Side-chain changes in a minibinder for a MobA-like protein

The target was a MobA-like NTP transferase domain-containing protein from Pseudomonadota.

Target sequence: MNKINQFTAIVLAADRATGDPVATKAGVACKAFAPIYGTPMIIRVLDALEASDMVKTIIVCGPPKSALPGCPELERRIASGRVSWLPNLDSPSRSANSGLAHIDQNAPVLLTTADHALLTSPIVRYFLGESQKAGSDATVGVVKYEDVAAAFPGAKRTVIRLQDGGVCGCNLYAFINSRGRGLVSFWQRAEDLRKRPWLLIGQTFGFKAVFLYLLGLLTLARGLKAVTARTGIEVQPVFLPFPQAGVDVDKVEDMLLVESVLAGAMPLAQEKTDSPDPFP

Starting binder sequence: SEVTVEEFDQDDKWVQKEVEENLEKLKDKPEFEETAQRKINVIDFILKAKDEWEEKHKNEEFFNDEARRMHSTLELRLNEIKKSIQRMLKNR

Computed backbone of the complex, before any changes:
Amino acid sequence: MNKINQFTAIVLAADRATGDPVATKAGVACKAFAPIYGTPMIIRVLDALEASDMVKTIIVCGPPKSALPGCPELERRIASGRVSWLPNLDSPSRSANSGLAHIDQNAPVLLTTADHALLTSPIVRYFLGESQKAGSDATVGVVKYEDVAAAFPGAKRTVIRLQDGGVCGCNLYAFINSRGRGLVSFWQRAEDLRKRPWLLIGQTFGFKAVFLYLLGLLTLARGLKAVTARTGIEVQPVFLPFPQAGVDVDKVEDMLLVESVLAGAMPLAQEKTDSPDPFP
Amino acid sequence: SEVTVEEFDQDDKWVQKEVEENLEKLKDKPEFEETAQRKINVIDFILKAKDEWEEKHKNEEFFNDEARRMHSTLELRLNEIKKSIQRMLKNR
């Protein structure tokens, strides 16, 4: 008997307008199509999701339909029905909500991004497996900053500095039930308030959590409890033992880092050994 | 609905208490003065950012009387925390 419900994945492939430095460097229409070690980033993400055996359905939000010929493999997967395509909306959170509207309310959802160039099936299996054990409405994938720094010395990463240690986001979110999906609406409110920082603070995390964070007194658990207090949604972190999960591609430097990792990473044949834990 | 001065007020004392408890744990350690000063600097940065934002938006409709009261309450509470830290520095 299968003990794990299969997820529907939403992959955000929203592009910035013109001038994305990764797309420009790679000579492609959008960042999601930039080849990493010969393979478009979005295809690496889709392959990791499919190979996980925990993702039943994949929805990509973007890129624009007119850009799809720039990635023939993605276009083929859409044409065959292997992947469903939806247009981008005005913002990433709105695109995610559009994807959710096409998914049965009770189906569990994985949300990730097309620039997750080092995503692998063991990472997806670990994250979703732990997410189902968490007993929460939603989960967020994180890696410890010290692990990322040890694995990728000199790499510049955005770090959330908490009293109990720094963490890096992984752009991996699981919505286990319909309540957990409410985090996308919470995210959308934060997006809409980004130019009004005092309203953003007051209407999202609250002044207590934000001031504790700035004063170096917020733990990860308390930060997530602040979200629960504001939303009614229970959120648990999933600490990933894969430092590469904290790496995405936003800048040209990130492309070089990712290709360096892949050139010196464990051979692809290691994943054939049935180990869910690839070594960085 | 309106952003809530009441919601902010319900939380005001817990931030001060957390700061005081953290610094009390450090009072006999060499990093006490540096840690305390760093928190003062953060508070000063927040107060300055608030003042700059207010000046830029002083004529906007969304910066109404309720928002101004919230900003005044924020300033009061942050200054209370700052004064508490300064007292702890003097009395260590």
């Amino acid at each position: 008997m299968n003990k794990i419900n299969q997820f529907t994945a939403i992959v955000l492939a929203a592009d910035r307008a013109t001038g994305d430095p990764v797309a420009t460097k790679a000579g492609v229409a959008c960042k999601a199509f930039a080849p990493i070690y010969g393979t478009p980033m979005i295809i690496r993400v889709l392959d990791a999701l499919e190979a996980s055996d925990m993702v039943k359905t994949i929805i990509v939000c973007g890129p624009p339909k007119s850009a799809l010929p720039g990635c023939p493999e993605l276009e083929r997967r859409i044409a065959s029905g292997r992947v469903s395509w939806l247009p981008n909306l005005d913002s990433p959170s709105r695109s995610a909500n559009s994807g959710l509207a096409h998914i049965d309310q009770n189906a569990p959802v994985l949300l990730t991004t097309a620039d997750h160039a080092l995503l692998t099936s063991p990472i997806v299996r670990y994250f979703l497996g732990e997410s189902q054990k968490a007993g929460s409405d939603a989960t967020v994938g994180v890696v410890k900053y010290e692990d990322v720094a040890a694995a990728f010395p000199g790499a510049k990463r955005t770090v959330i500095r908490l009293q109990d240690g720094g963490v890096c986001g992984c752009n991996l979110y699981a919505f286990i039930n319909s309540r957990g999906r409410g985090l996308v609406s919470f995210w959308q409110r934060a997006e809409d308030l980004r130019k009004r920082p005092w309203l953003l603070i007051g209407q999202t995390f609250g002044f207590k959590a934000v001031f504790l964070y700035l004063l170096g007194l917020l733990t990860l658990a308390r930060g997530l409890k602040a979200v629960t207090a504001r939303t009614g949604i229970e959120v648990q972190p999933v600490f990933l033992p894969f430092p590469q999960a904290g790496v995405d591609v936003d800048k040209v430097e990130d492309m070089l880092l990712v290709e360096s990792v892949l050139a010196g990473a464990m051979p692809l044949a290691q994943e054939k050994t049935d180990s869910p834990d690839p070594f960085p | 609905s309106e952003v809530t001065v009441e919601e902010f007020d319900q939380d005001d004392k817990w931030v001060q208490k957390e700061v005081e408890e953290n610094l009390e744990k450090l009072k006999d350690k060499p990093e006490f003065e540096e840690t305390a000063q760093r928190k003062i600097n953060v508070i000063d940065f927040i107060l300055k950012a608030k003042d700059e934002w207010e000046e830029k938006h002083k004529n906007e409709e969304f910066f109404n009387d309720e928002a101004r009261r919230m900003h005044s309450t924020l300033e009061l509470r942050l200054n209370e925390i700052k004064k508490s830290i300064q007292r702890m520095l003097k009395n260590r």

All structures and effects on binding described here were predicted by a computer model, and none was measured.

The first step combined D11M and V42G in the binder. Asp11, on its first helix, had only grazed the target's Lys208, while Val42, on its second, had rested against target Leu214 and Leu215. The result was a large predicted loss, and the starting sequence remained the working design. The variant could not be placed reliably on the target. Glycine removes a hydrophobic side chain and tends to loosen helices, a plausible cause, though either substitution could have contributed.

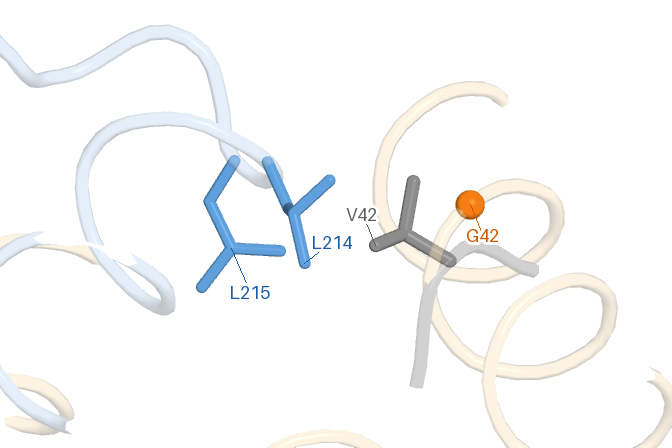
V42G beside target Leu214 and Leu215, with the old side chain in gray, the new residue in orange and target residues in blue. Each close-up shows one of several predicted models, with close polar atoms joined by dashes; a bond that most other predictions lack is treated as absent in the text.

Step two paired V42I, at the same site facing the two leucines, with K50R, where the second helix's lysine had leaned on target Trp198. This was a poorer predicted binder and was set aside. Both new residues kept their predecessors' partners, so the contacts offered no clear explanation, although isoleucine may have been too bulky for the site.

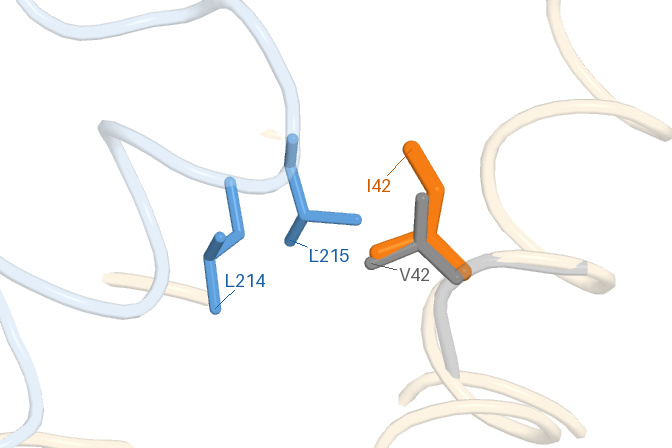
V42I with target Leu214 and Leu215.

Step three, W14E, replaced a first-helix tryptophan that had lain against target Phe207 and Lys208. Predicted binding was about the same, and the tryptophan stayed. Glu14 gave up Phe207 but formed a salt bridge with Lys208, perhaps an even trade.

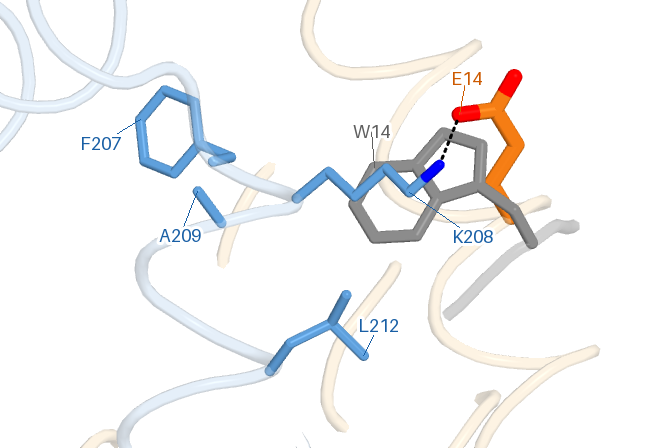
W14E among target Phe207, Lys208, Ala209 and Leu212.

Step four made E7H and K39Y. Binder Glu7 had formed a salt bridge with target Arg230, and binder Lys39 had touched target Leu215 and hydrogen-bonded to its backbone. The pair was predicted to diminish binding and was dropped. His7 met Arg230 through a hydrogen bond instead, while Tyr39 lay against target Leu215 and Leu217, leaving the backbone bond to binder Arg38. Giving up either original polar interaction might have been costly.

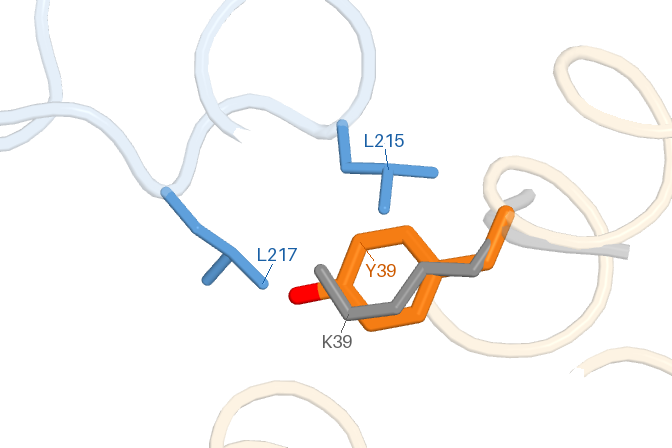
K39Y next to target Leu215 and Leu217.

In step five, E18P changed a first-helix glutamate that had touched target Leu212 and paired with target Arg222. Predicted binding hardly moved, and the substitution was not kept. Pro18 still reached Leu212, suggesting that the salt bridge was dispensable.

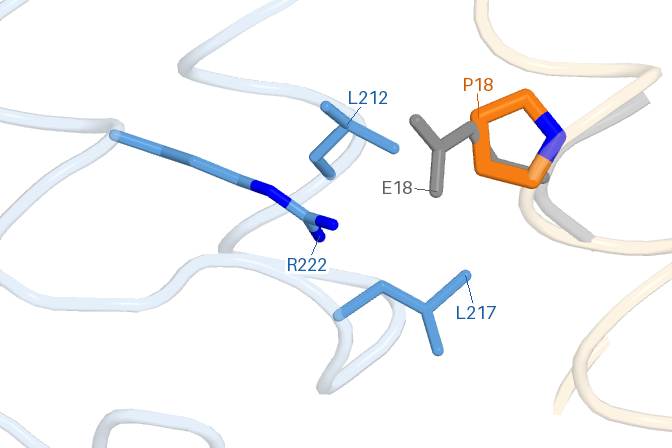
E18P with target Leu212, Leu217 and Arg222.

Step six tried N22R farther along that helix, where asparagine had sat against target Leu217. The variant was expected to be a much weaker binder and was discarded. No dependable bound arrangement emerged, but a long, charged side chain may have fitted badly beside the leucine.

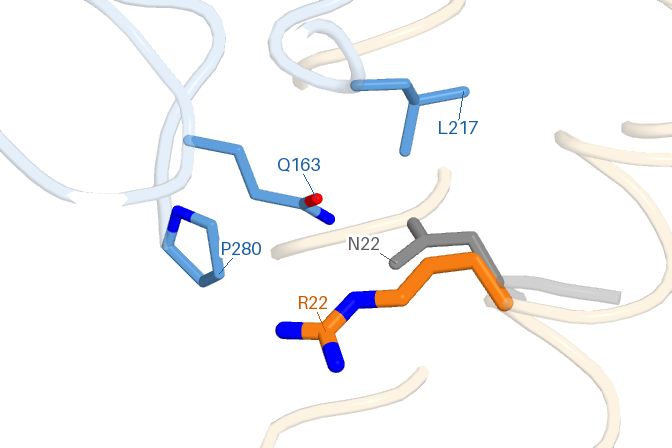
N22R with target Gln163, Leu217 and Pro280.

Step seven joined E7D, at the glutamate paired with target Arg230, to M70D, at a third-helix methionine that had contacted target Phe207. A large predicted loss ruled the pair out. The binder's position became uncertain. Aspartate might have been too short to reach the arginine, or its charge unwelcome beside the aromatic ring.

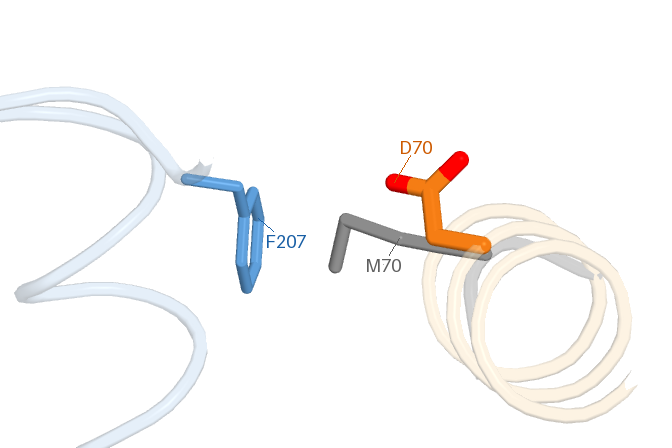
M70D near target Phe207, with the variant laid onto the earlier design's pose.

Step eight introduced F8M and D12L on the first helix. Phe8 had touched target Phe207, whereas Asp12 had no consistent partner on the target. Together they were predicted to boost binding, and both entered the working design. Met8 retained Phe207, Leu12 reached target Phe211, and binder Val15 picked up target Leu212, although binder Trp14 and Leu74 lost touch with Phe207. Replacing a charge with a hydrophobic side chain near Phe211 probably suited this oily surface, but neither substitution was tested alone.

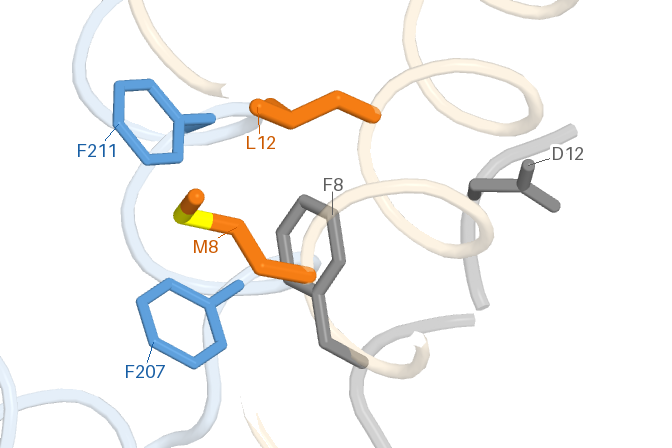
F8M and D12L with target Phe207 and Phe211.

Step nine was M70F, at a methionine that now touched both Trp198 and Phe207 of the target. The prediction was essentially unchanged, so Met70 remained. Phe70 contacted only Trp198, which suggested some latitude in the shape of a hydrophobic residue here.

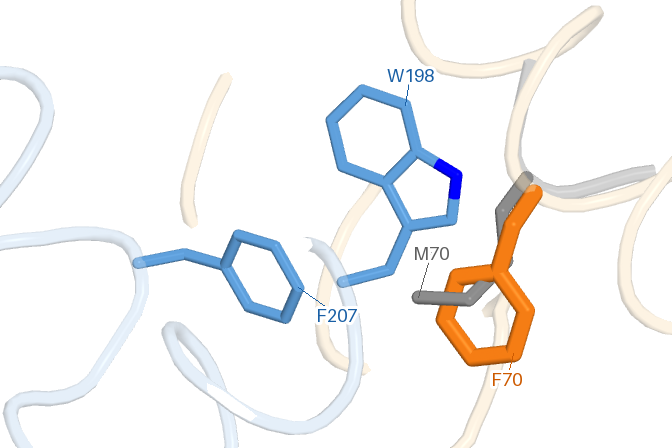
M70F with target Trp198 and Phe207.

Step ten combined M8F with W53Y. Binder Met8 had rested on target Phe207, and Trp53, on the second helix, on target Pro197. This variant was expected to be a weaker binder and was not adopted. Both contacts survived, and Phe8 also reached target Phe211, while binder Leu78 lost it. The restored ring may have competed for room around Phe211, though its effect could not be separated from the tyrosine's.

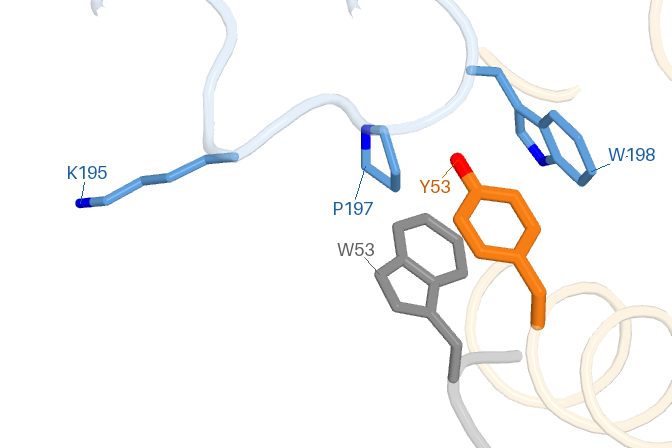
W53Y beside target Lys195, Pro197 and Trp198.

Step eleven, V42F, returned to the valine facing target Leu214 and Leu215. It produced a far poorer predicted binder, and valine was retained. Phe42 only brushed Leu214 and no longer met Leu215. Alongside the glycine and isoleucine variants, this single substitution suggested a snug site suited to a small hydrophobic side chain.

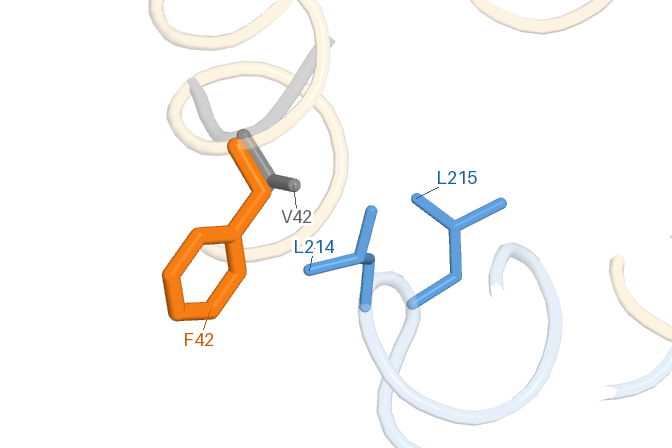
V42F with target Leu214 and Leu215.

In step twelve, H71F replaced a third-helix histidine that had both touched and hydrogen-bonded to target Trp198. This brought a predicted gain and was carried forward. Phe71 kept the contact without the hydrogen bond, and binder Trp53, Phe63 and Ala67 also gathered against Trp198, while Leu74 let go. A more hydrophobic enclosure for the target's tryptophan apparently outweighed the lost bond.

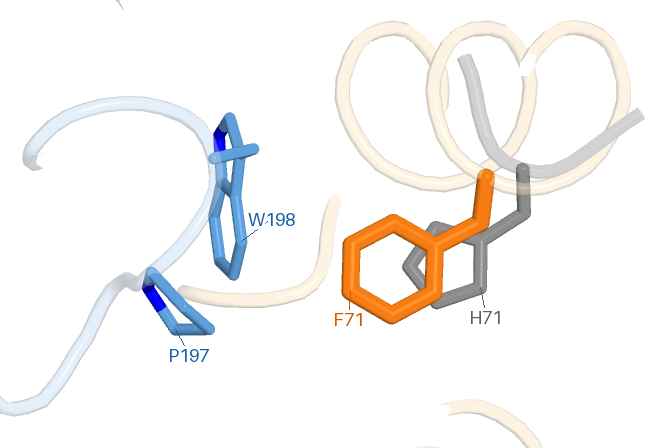
H71F with target Pro197 and Trp198.

Step thirteen made V15Q and R38V. Binder Val15 had nestled among target Lys208, Phe211 and Leu212, and binder Arg38 had touched target Pro280. The pair was predicted to diminish binding sharply and was rejected. There was no trustworthy complex to inspect. A polar glutamine in the valine's mostly hydrophobic surroundings was a likely problem, though removing the arginine may also have mattered.

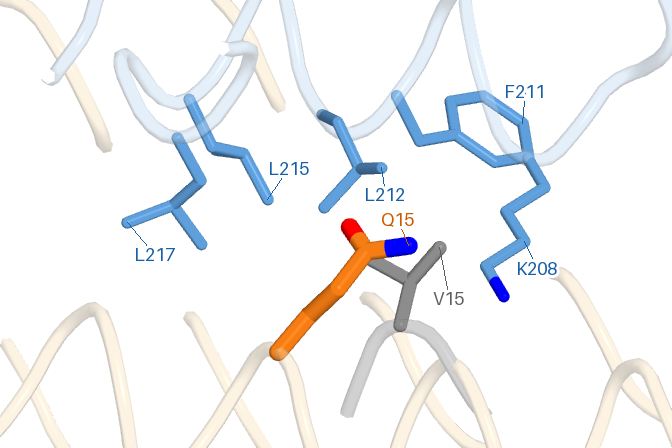
V15Q among target Lys208, Phe211, Leu212, Leu215 and Leu217.

Step fourteen tried E18Q at the glutamate that met target Leu212 and Arg222. Predicted binding held level, and Glu18 stayed. Like proline earlier, glutamine kept the leucine contact without the salt bridge, again implying that this charge pair added little.

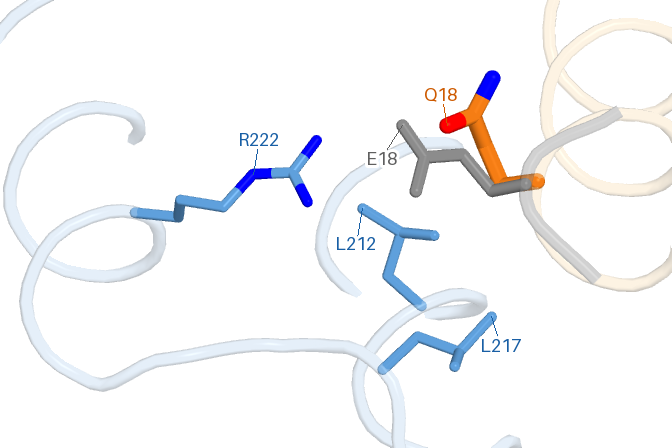
E18Q with target Leu212, Leu217 and Arg222.

Step fifteen, E2R, altered a residue in the binder's opening loop that had no lasting contact with the target. It made little predicted difference and was not kept. Arg2 merely skimmed target Gln203, probably too peripheral a contact to matter.

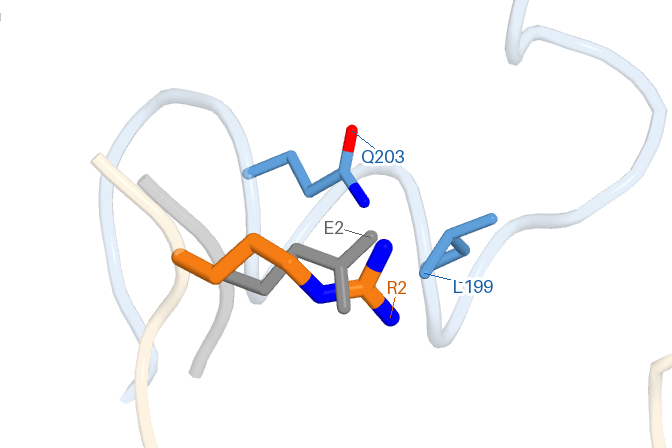
E2R near target Leu199 and Gln203.

Step sixteen brought W14E and W53Y together. By then binder Trp14 touched target Lys208 and Arg222, and binder Trp53 touched target Pro197 and Trp198. The result was a better predicted binder and became the working design. Glu14 formed a salt bridge with Lys208, as did binder Glu18, while Tyr53 kept both neighbors and added a hydrogen bond to the backbone of target Lys195. These polar interactions plausibly helped. Earlier, W14E had been neutral and W53Y part of a predicted loss, without that hydrogen bond, so their value seemed to depend on the surrounding sequence, and neither could take sole credit.

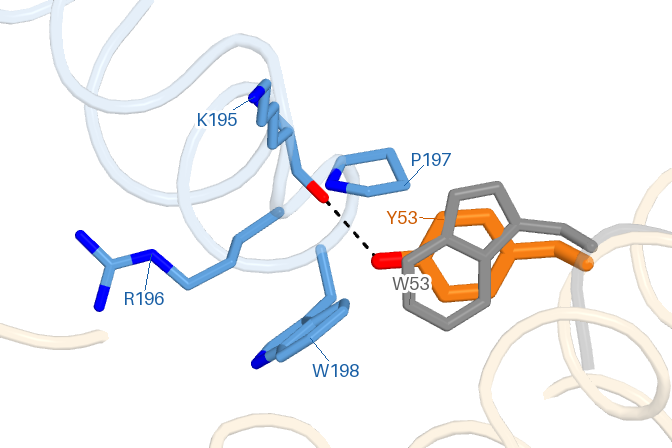
W53Y with target Lys195, Arg196, Pro197 and Trp198.

Step seventeen made V3I in the opening loop, where valine had lain against target Gly202 and Phe207. Predicted binding was much the same, leaving Val3 in place. Isoleucine met the same residues, and its extra carbon apparently added little.

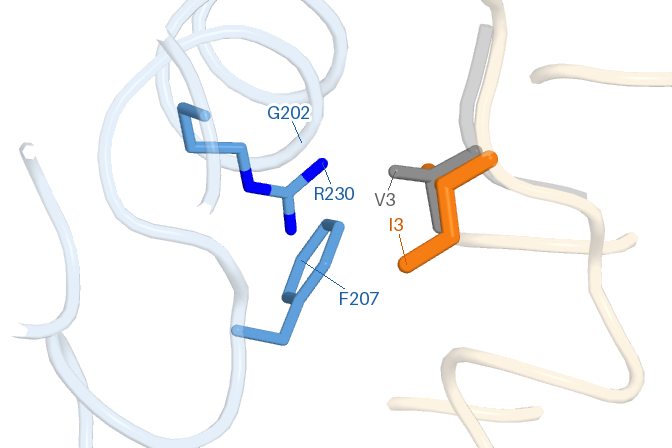
V3I with target Gly202, Phe207 and Arg230.

The best design overall came from step sixteen. It carried F8M, D12L, W14E, W53Y and H71F, had a confidently modelled interface, and was expected to be a much stronger binder than the start.

Final binder sequence: SEVTVEEMDQDLKEVQKEVEENLEKLKDKPEFEETAQRKINVIDFILKAKDEYEEKHKNEEFFNDEARRMFSTLELRLNEIKKSIQRMLKNR

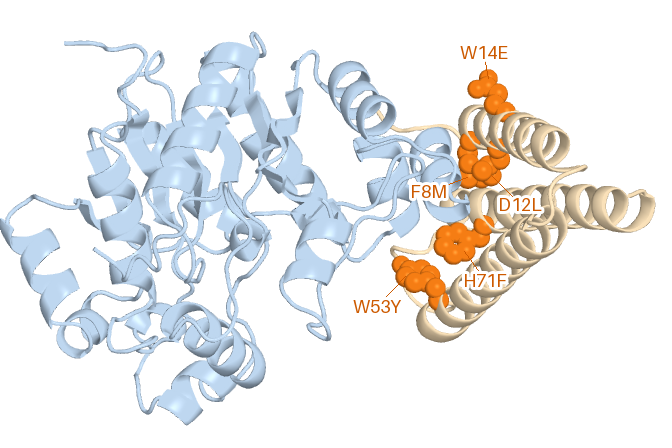
The whole final complex, with the target in pale blue, the binder in pale orange and side chains that differ from the start as orange spheres.

For this target, the predictions favored hydrophobic coverage of Trp198 and of the stretch from Phe207 to Leu217. Around Trp198, that meant aromatic binder residues, including Phe71 and Tyr53, with methionine or phenylalanine at position 70. Along the stretch, it meant nonaromatic hydrophobic residues at binder positions 8, 12 and 15, and a compact valine at 42. The favored design supplemented these with glutamates facing target Lys208 and backbone hydrogen bonds from binder Lys39 and Tyr53, while binder positions 2, 3 and 18 tolerated the changes tried.

The clearest things to avoid were a bulky ring at binder position 42 and arginine at 22. With less certainty, since they came in pairs, the predictions also disfavored glycine or isoleucine at 42, polar or charged residues at 15 and 70, and replacing Glu7 or Lys39.